# Designing a minibinder against an HTH cro/C1-type domain

The target was an HTH cro/C1-type domain-containing protein from Aerococcaceae.

Target sequence: MSVVSRLRKYKGMTQTDMANHLGISLQAYWKKEKGLTPFSDREKVVVRNFFNDEFPGITIDDIFFNDKVPKVEYINSD

Starting minibinder: SVEYFIERILGLLDRYSRYVRERAPAREVRGLIRDIRRLIREIERFVREHAGEEAEEARDLADFLRENLRRAEKLARSR

Predicted structure:
């Protein structure tokens, strides 16, 4: 589950709420949240700013860089 | 599996978009509605049979489908 999805759920937001906040369609937002299409740089800034009130100092990398980590769990990854 | 449900949802989204673009008649939109409802039931069964993050992700997919179901129902009434 993506960091964006976890943060959205923590704030009690629906995907429609997030889509409206970003100014994109529900379907477009859903694809981005599932990692099927990338968030644009503008969208990343909007998302980061939106969550900054709840998580002061949160960065774009805190939210989006972790999506570059391999999805497969390593049994012995220490 | 969650990946399987995502692929099914992508197919339904493509049908919805096509039906809007082509002004599909109500009967075809009702077929889409039935398929959305069926997938929701499949996902809810999966949620009952699984636990943890996998069940939570599946529940999230069902919630997304319910939002799309409402949109499809509105579309059918407009045709």
């Amino acid at each position: 589950m993506s960091v964006v999805s976890r943060l959205r759920k923590y704030k009690g937001m629906t995907q429609t709420d997030m889509a409206n906040h970003l100014g994109i369609s529900l379907q477009a937002y859903w694809k981005k949240e599932k990692g099927l299409t990338p968030f644009s740089d503008r969208e990343k800034v909007v998302v980061r700013n939106f969550f900054n009130d709840e998580f002061p100092g949160i960065t774009i990398d805190d939210i989006f860089f972790n999506d570059k980590v391999p999805k497969v769990e390593y049994i012995n990854s220490d | 599996s969650v990946e399987y449900f995502i692929e099914r949802i992508l197919g339904l989204l493509d049908r919805y978009s096509r039906y809007v673009r082509e002004r599909a008649p109500a009967r075809e939109v009702r077929g889409l509605i039935r398929d959305i409802r069926r997938l929701i039931r499949e996902i809810e069964r999966f949620v009952r049979e699984h636990a943890g993050e996998e069940a939570e992700e599946a529940r999230d997919l069902a919630d997304f489908l319910r939002e799309n179901l409402r949109r499809a129902e509105k579309l059918a009434r407009s045709r």

All structures and outcomes described here were computed from a structural model, so they are plausible predictions that have not been checked by measurement.

Candidate 1. In the presence of L13V, predicted binding to the target appeared greatly diminished. In the parent (the best design so far), Leu13 on helix 1 lay against the target's Gln27 and Trp30. With valine, the model found no reliable placement for the binder. Valine is shorter and less suited to a helix, so it may have failed to reach those residues or unsettled the backbone.

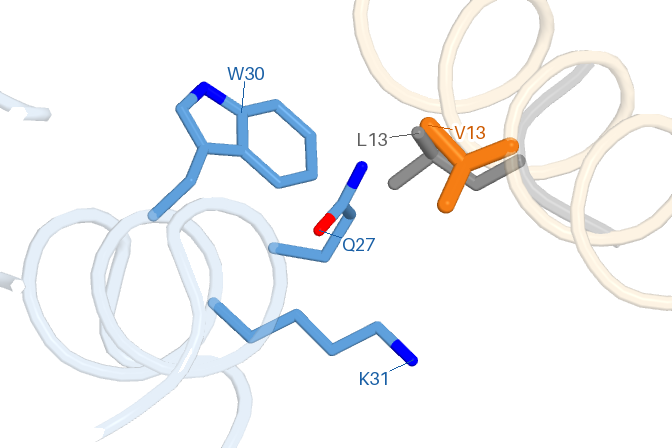
L13V overlaid on the parent's pose near target Gln27, Trp30 and Lys31, with the old side chain in gray, the new one in orange and target residues in blue. Each close-up shows one of several predicted models, with close polar atoms joined by dashes; a bond that most other predictions lack is treated as absent in the text.

Candidate 2. Following E53W, the target was predicted to be bound about as well as by the parent, which stayed in place. Glu53 on helix 3 had touched the target's Met1 and hydrogen-bonded to its backbone, whereas tryptophan made no lasting contact. New interactions may have compensated: binder Glu57 formed a salt bridge with target Lys34, and binder Glu67 bonded to the backbone of target Thr16.

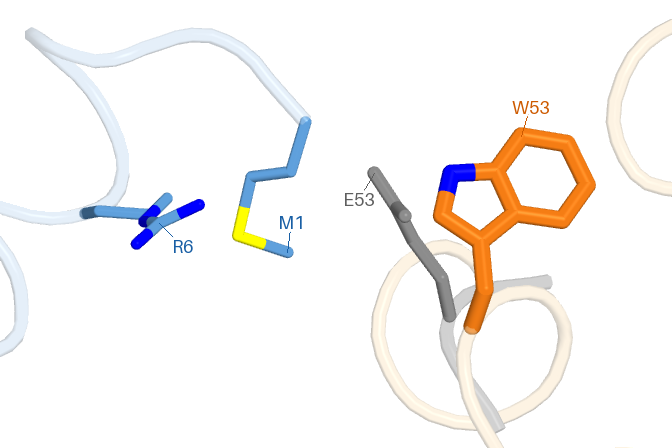
E53W with target Met1 and Arg6.

Candidate 3. Here D14S sharply lowered modelled binding. Asp14 on helix 1 had no stable contact with the target, yet the serine variant could not be docked with confidence. The contacts did not explain this, though an effect on the binder's own helix was possible.

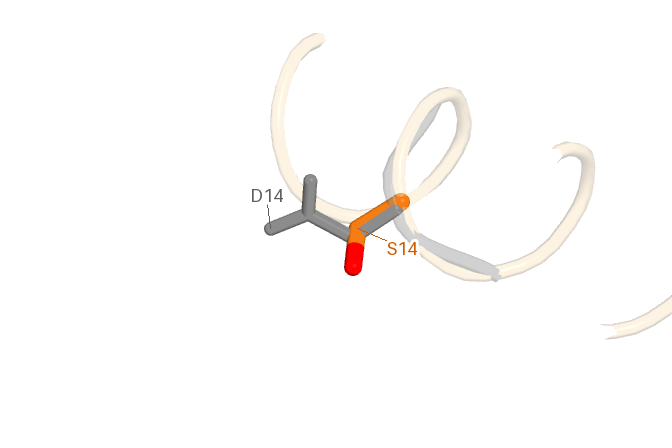
D14S overlaid on the parent's pose, with no target residue near enough to draw.

Candidate 4. The F64D variant was predicted to bind far less tightly than the parent. Phe64 on helix 3 had rested on the target's Leu26 and Trp30, and with aspartate no convincing complex emerged. A small, charged side chain was probably a poor substitute for an aromatic ring on this nonpolar surface, where it would have to shed water for little return.

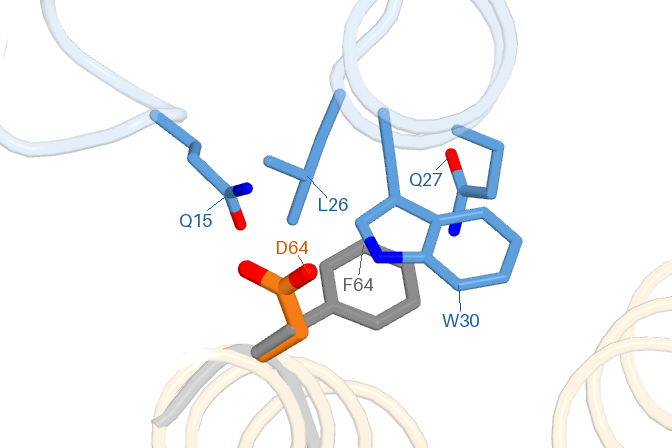
F64D overlaid on the parent's pose, with target Gln15, Leu26, Gln27 and Trp30.

Candidate 5. E3Q left the binder's computed hold on the target much tighter, and this candidate became the parent. Neither glutamate nor glutamine at this spot, near the start of helix 1, made steady contact with the target. The only new contact was on helix 3, where binder Arg71 settled against target Gln27. Removing a negative charge may have helped indirectly, but the contacts hardly accounted for so large a gain.

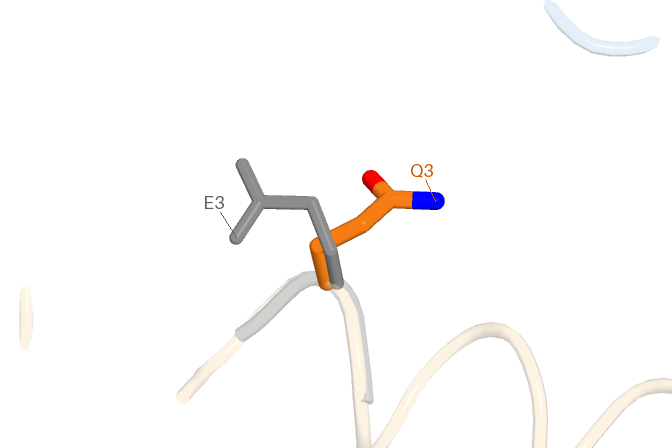
E3Q, with no target residue close enough to show.

Candidate 6. My read on the prediction for I9F was a probable large loss in affinity. Ile9 on helix 1 had been one of several hydrophobic side chains around the target's Trp30. Phenylalanine left the binder without a well-defined position, perhaps because its bulkier ring did not fit into that cluster.

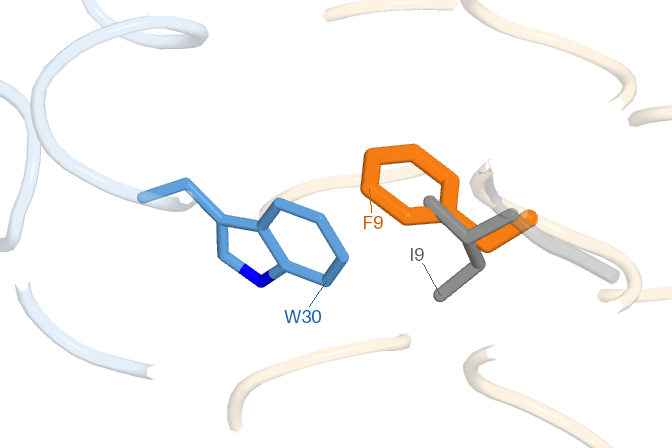
I9F overlaid on the parent's pose beside target Trp30.

Candidate 7. With E57I present, modelled binding appeared much weaker. Glu57 on helix 3 had leaned on the target's Met1 and hydrogen-bonded to its backbone. The isoleucine variant gave no trustworthy bound structure, possibly because a hydrocarbon side chain cannot make that bond.

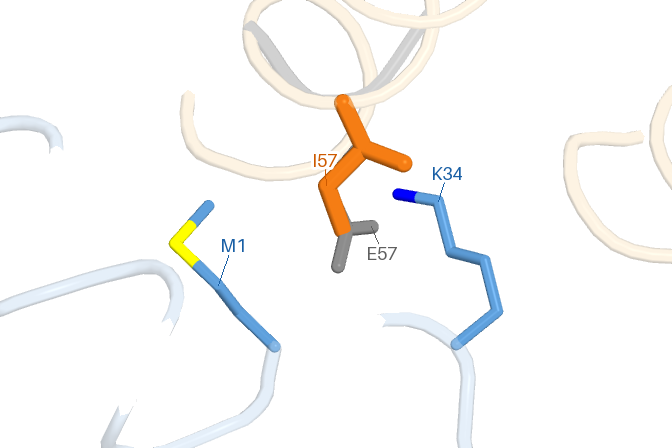
E57I overlaid on the parent's pose, with target Met1 and Lys34.

Candidate 8. After E57Y, the target was expected to be bound far worse than by the parent. Again, Glu57's contact with target Met1 gave way to an uncertain placement. Tyrosine can form hydrogen bonds, so the two substitutions together suggested that glutamate's negative charge or slim, flexible shape mattered here.

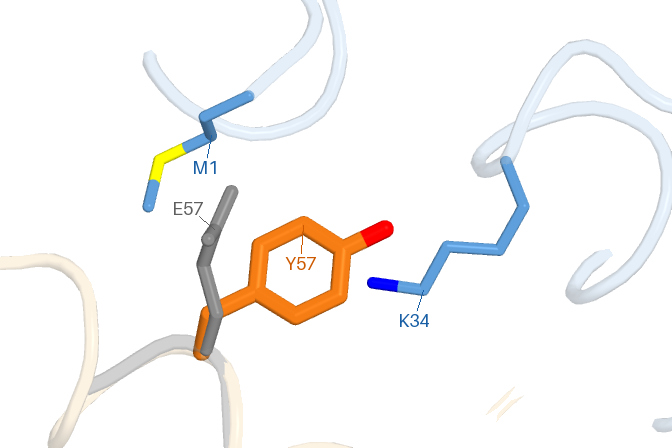
E57Y overlaid on the parent's pose, with target Met1 and Lys34.

Candidate 9. Here I6V kept predicted binding roughly steady, and it was not carried forward. Ile6 on helix 1 had touched the target's Trp30, and valine did the same. Isoleucine's extra carbon apparently contributed little at this position.

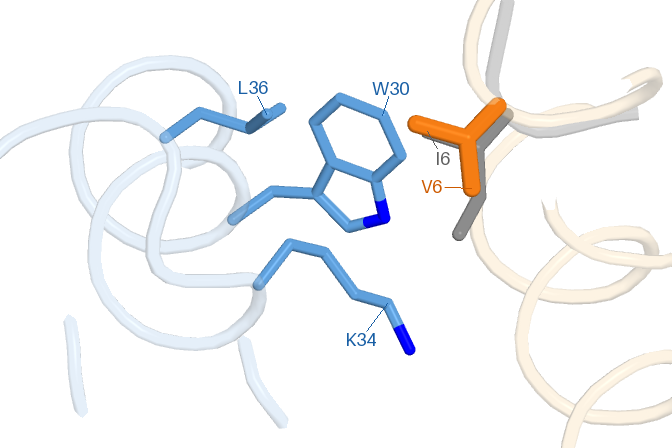
I6V with target Trp30, Lys34 and Leu36.

Candidate 10. The R71E variant bound more tightly than the parent in the model, making E3Q+R71E the new parent. Arg71 on helix 3 had both touched and hydrogen-bonded to target Gln27. Glutamate kept a hydrogen bond there and lay against target Leu26. Elsewhere, binder Tyr16, Asp60 and Leu61 gained contact with target Gln27, Met1 and Lys34, respectively. Binder Ile6 left target Trp30, and binder Glu53 lost its packing with target Met1 and a salt bridge to target Arg6. The gain may have come from this resettling as much as from the reversed charge itself.

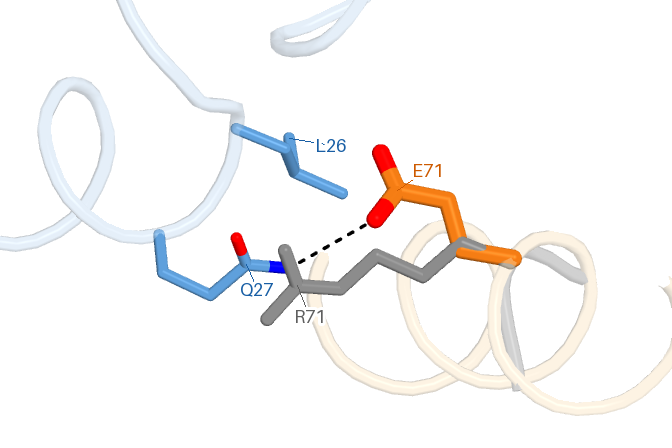
R71E with target Leu26 and Gln27, the earlier binder overlaid on the new pose.

Candidate 11. F64L left the predicted grip on the target far looser. In this parent, Phe64 sat among the target's Gln15, Leu26, Gln27 and Trp30. With leucine the binder shifted, and the new side chain met target Val46 instead. Binder Glu56 and Asp60 lost touch with target Met1, and Asp60's salt bridge to target Arg8 broke. Being hydrophobic was apparently not enough to anchor this position.

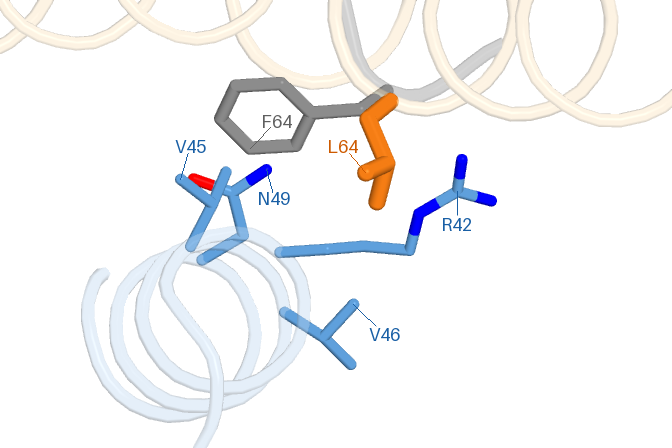
F64L with target Arg42, Val45, Val46 and Asn49, the parent overlaid on the new pose.

Candidate 12. I read the model's result for F64M as a probable loss in affinity, though a milder one than with leucine. Methionine still reached the target's Gln15 and Trp30 but missed Leu26 and Gln27. Binder Asp14 gained a salt bridge to target Lys31, while binder Asp60 and Leu61 drew away from target Met1 and Lys34, respectively. A long, flexible side chain seemed able to fill only part of the ring's space.

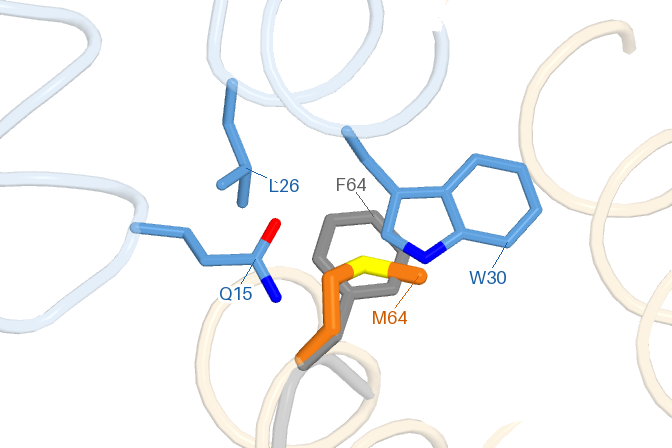
F64M with target Gln15, Leu26 and Trp30, the parent overlaid on the new pose.

Candidate 13. In the presence of E67K, computed binding appeared greatly reduced. Glu67 on helix 3 had nestled against target Thr14 and Gln15, hydrogen-bonding to the backbones of Gln15 and Thr16 and to the Thr16 side chain. Lysine only touched target Leu26. Binder Tyr16 also lost target Gln27, and Asp60 lost target Met1 and Arg8, although Glu53 regained its bridge to target Arg6. Gln15 and Thr16 begin a target helix, where exposed backbone NH groups would likely welcome a carboxylate and disfavor a positive charge.

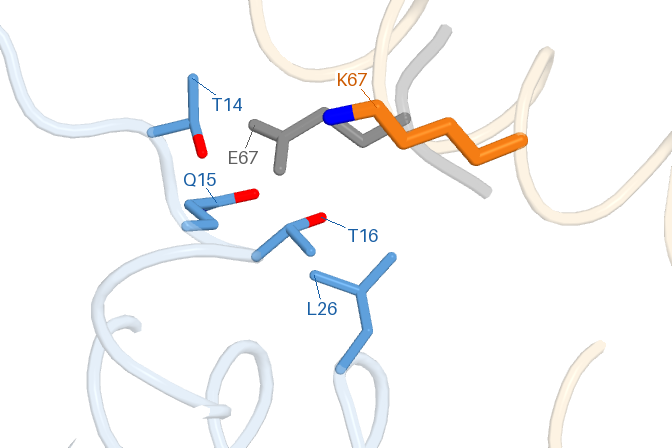
E67K with target Thr14, Gln15, Thr16 and Leu26.

Candidate 14. Following D60W, the target was predicted to be bound much worse than by the parent. Asp60 on helix 3 had formed salt bridges with the target's Arg8, Lys9 and Lys34, despite lying near its like-charged Glu33. Tryptophan touched target Met1, Glu33 and Lys34 and hydrogen-bonded to Glu33, while binder Glu57 picked up a bridge to Lys34. Pairing with the positive cluster was probably worth far more than these contacts and the relief of repulsion.

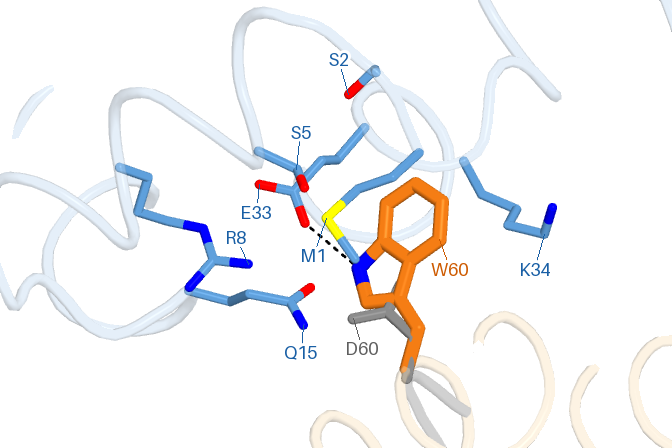
D60W among target residues including Met1, Arg8, Glu33 and Lys34, the parent overlaid on the new pose.

Candidate 15. Here E67N lowered predicted binding by a wide margin. Like lysine, asparagine gave up the hydrogen bonds to target Gln15 and Thr16 and rested on Leu26, and binder Tyr16 and Asp60 lost the same contacts. Renewed contacts from binder Ile6, Glu53 and Glu57 did not make up for this. A shorter, neutral polar group seemed unable to stand in for the carboxylate.

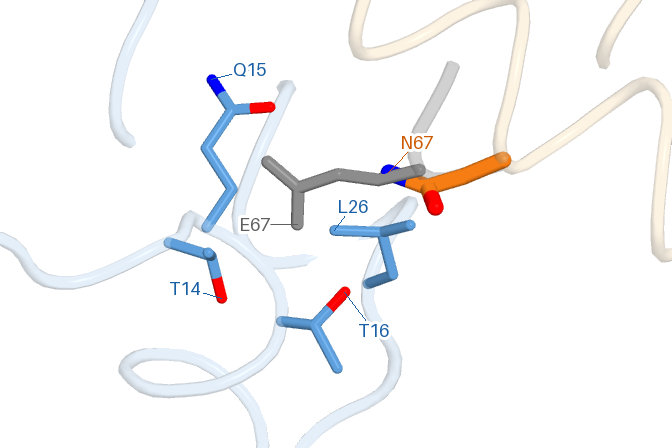
E67N with target Thr14, Gln15, Thr16 and Leu26.

Candidate 16. E67D left the modelled hold looser than the parent's, though it cost less than lysine or asparagine had. Aspartate kept the bonds to target Thr16 and touched Leu26 but lost Thr14 and Gln15, while binder Asp60 added packing against target Lys9. Since aspartate and asparagine are similar in size, charge probably preserved part of the interaction, and glutamate's extra length was likely needed for the rest.

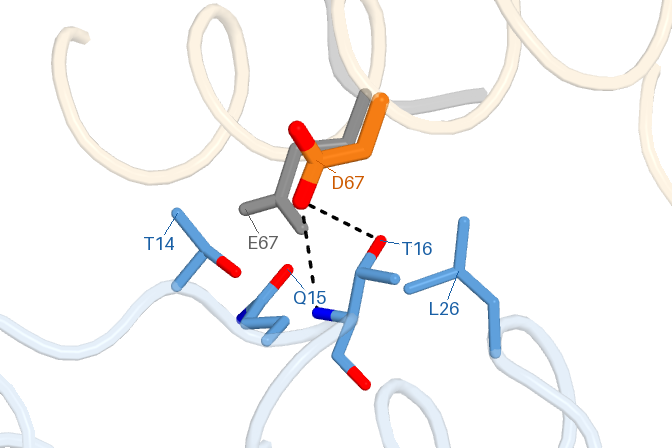
E67D with target Thr14, Gln15, Thr16 and Leu26.

The best design overall was candidate 10, carrying E3Q+R71E. It had a confidently modelled interface and was predicted to bind far better than the starting minibinder.

Final sequence: SVQYFIERILGLLDRYSRYVRERAPAREVRGLIRDIRRLIREIERFVREHAGEEAEEARDLADFLRENLREAEKLARSR

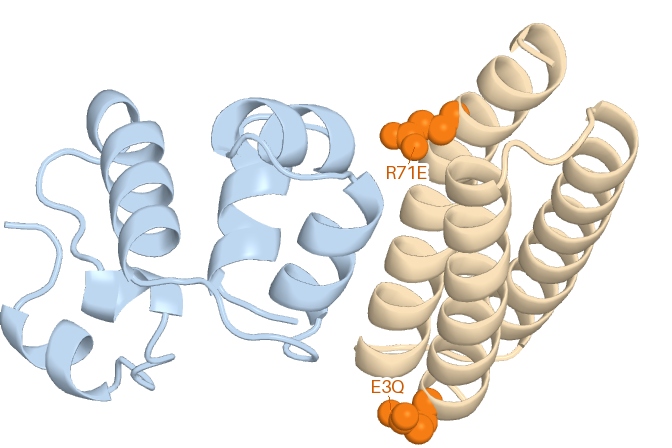
The final complex, with the target in pale blue, the binder in pale orange and the E3Q+R71E side chains as orange spheres.

For this target, the predictions favored a closely fitted hydrophobic cluster around its Trp30, supplied by binder Ile9, Leu10 and Leu13 on helix 1 and Leu61 and Phe64 on helix 3. Phenylalanine beat every replacement tried at position 64, and both a larger side chain at 9 and a smaller one at 13 were costly. Binder positions 6 and 53 each tolerated the one substitution tried.

Around that core, the predictions favored acidic side chains on the binder: Asp60 for the target's Arg8, Lys9 and Lys34, a full-length Glu67 for the helix start at Gln15 and Thr16, and Glu57 for the Met1 backbone. Glutamate was also preferred to arginine at binder position 71, where it joined Asn68 in hydrogen-bonding to target Gln27. Away from the steady contacts, binder Gln3 and Asp14 were favored for reasons that remained unclear. The main changes to avoid were giving up the ring at 64, resizing the side chains at 9 and 13, and removing the negative charge at 57, 60 or 67.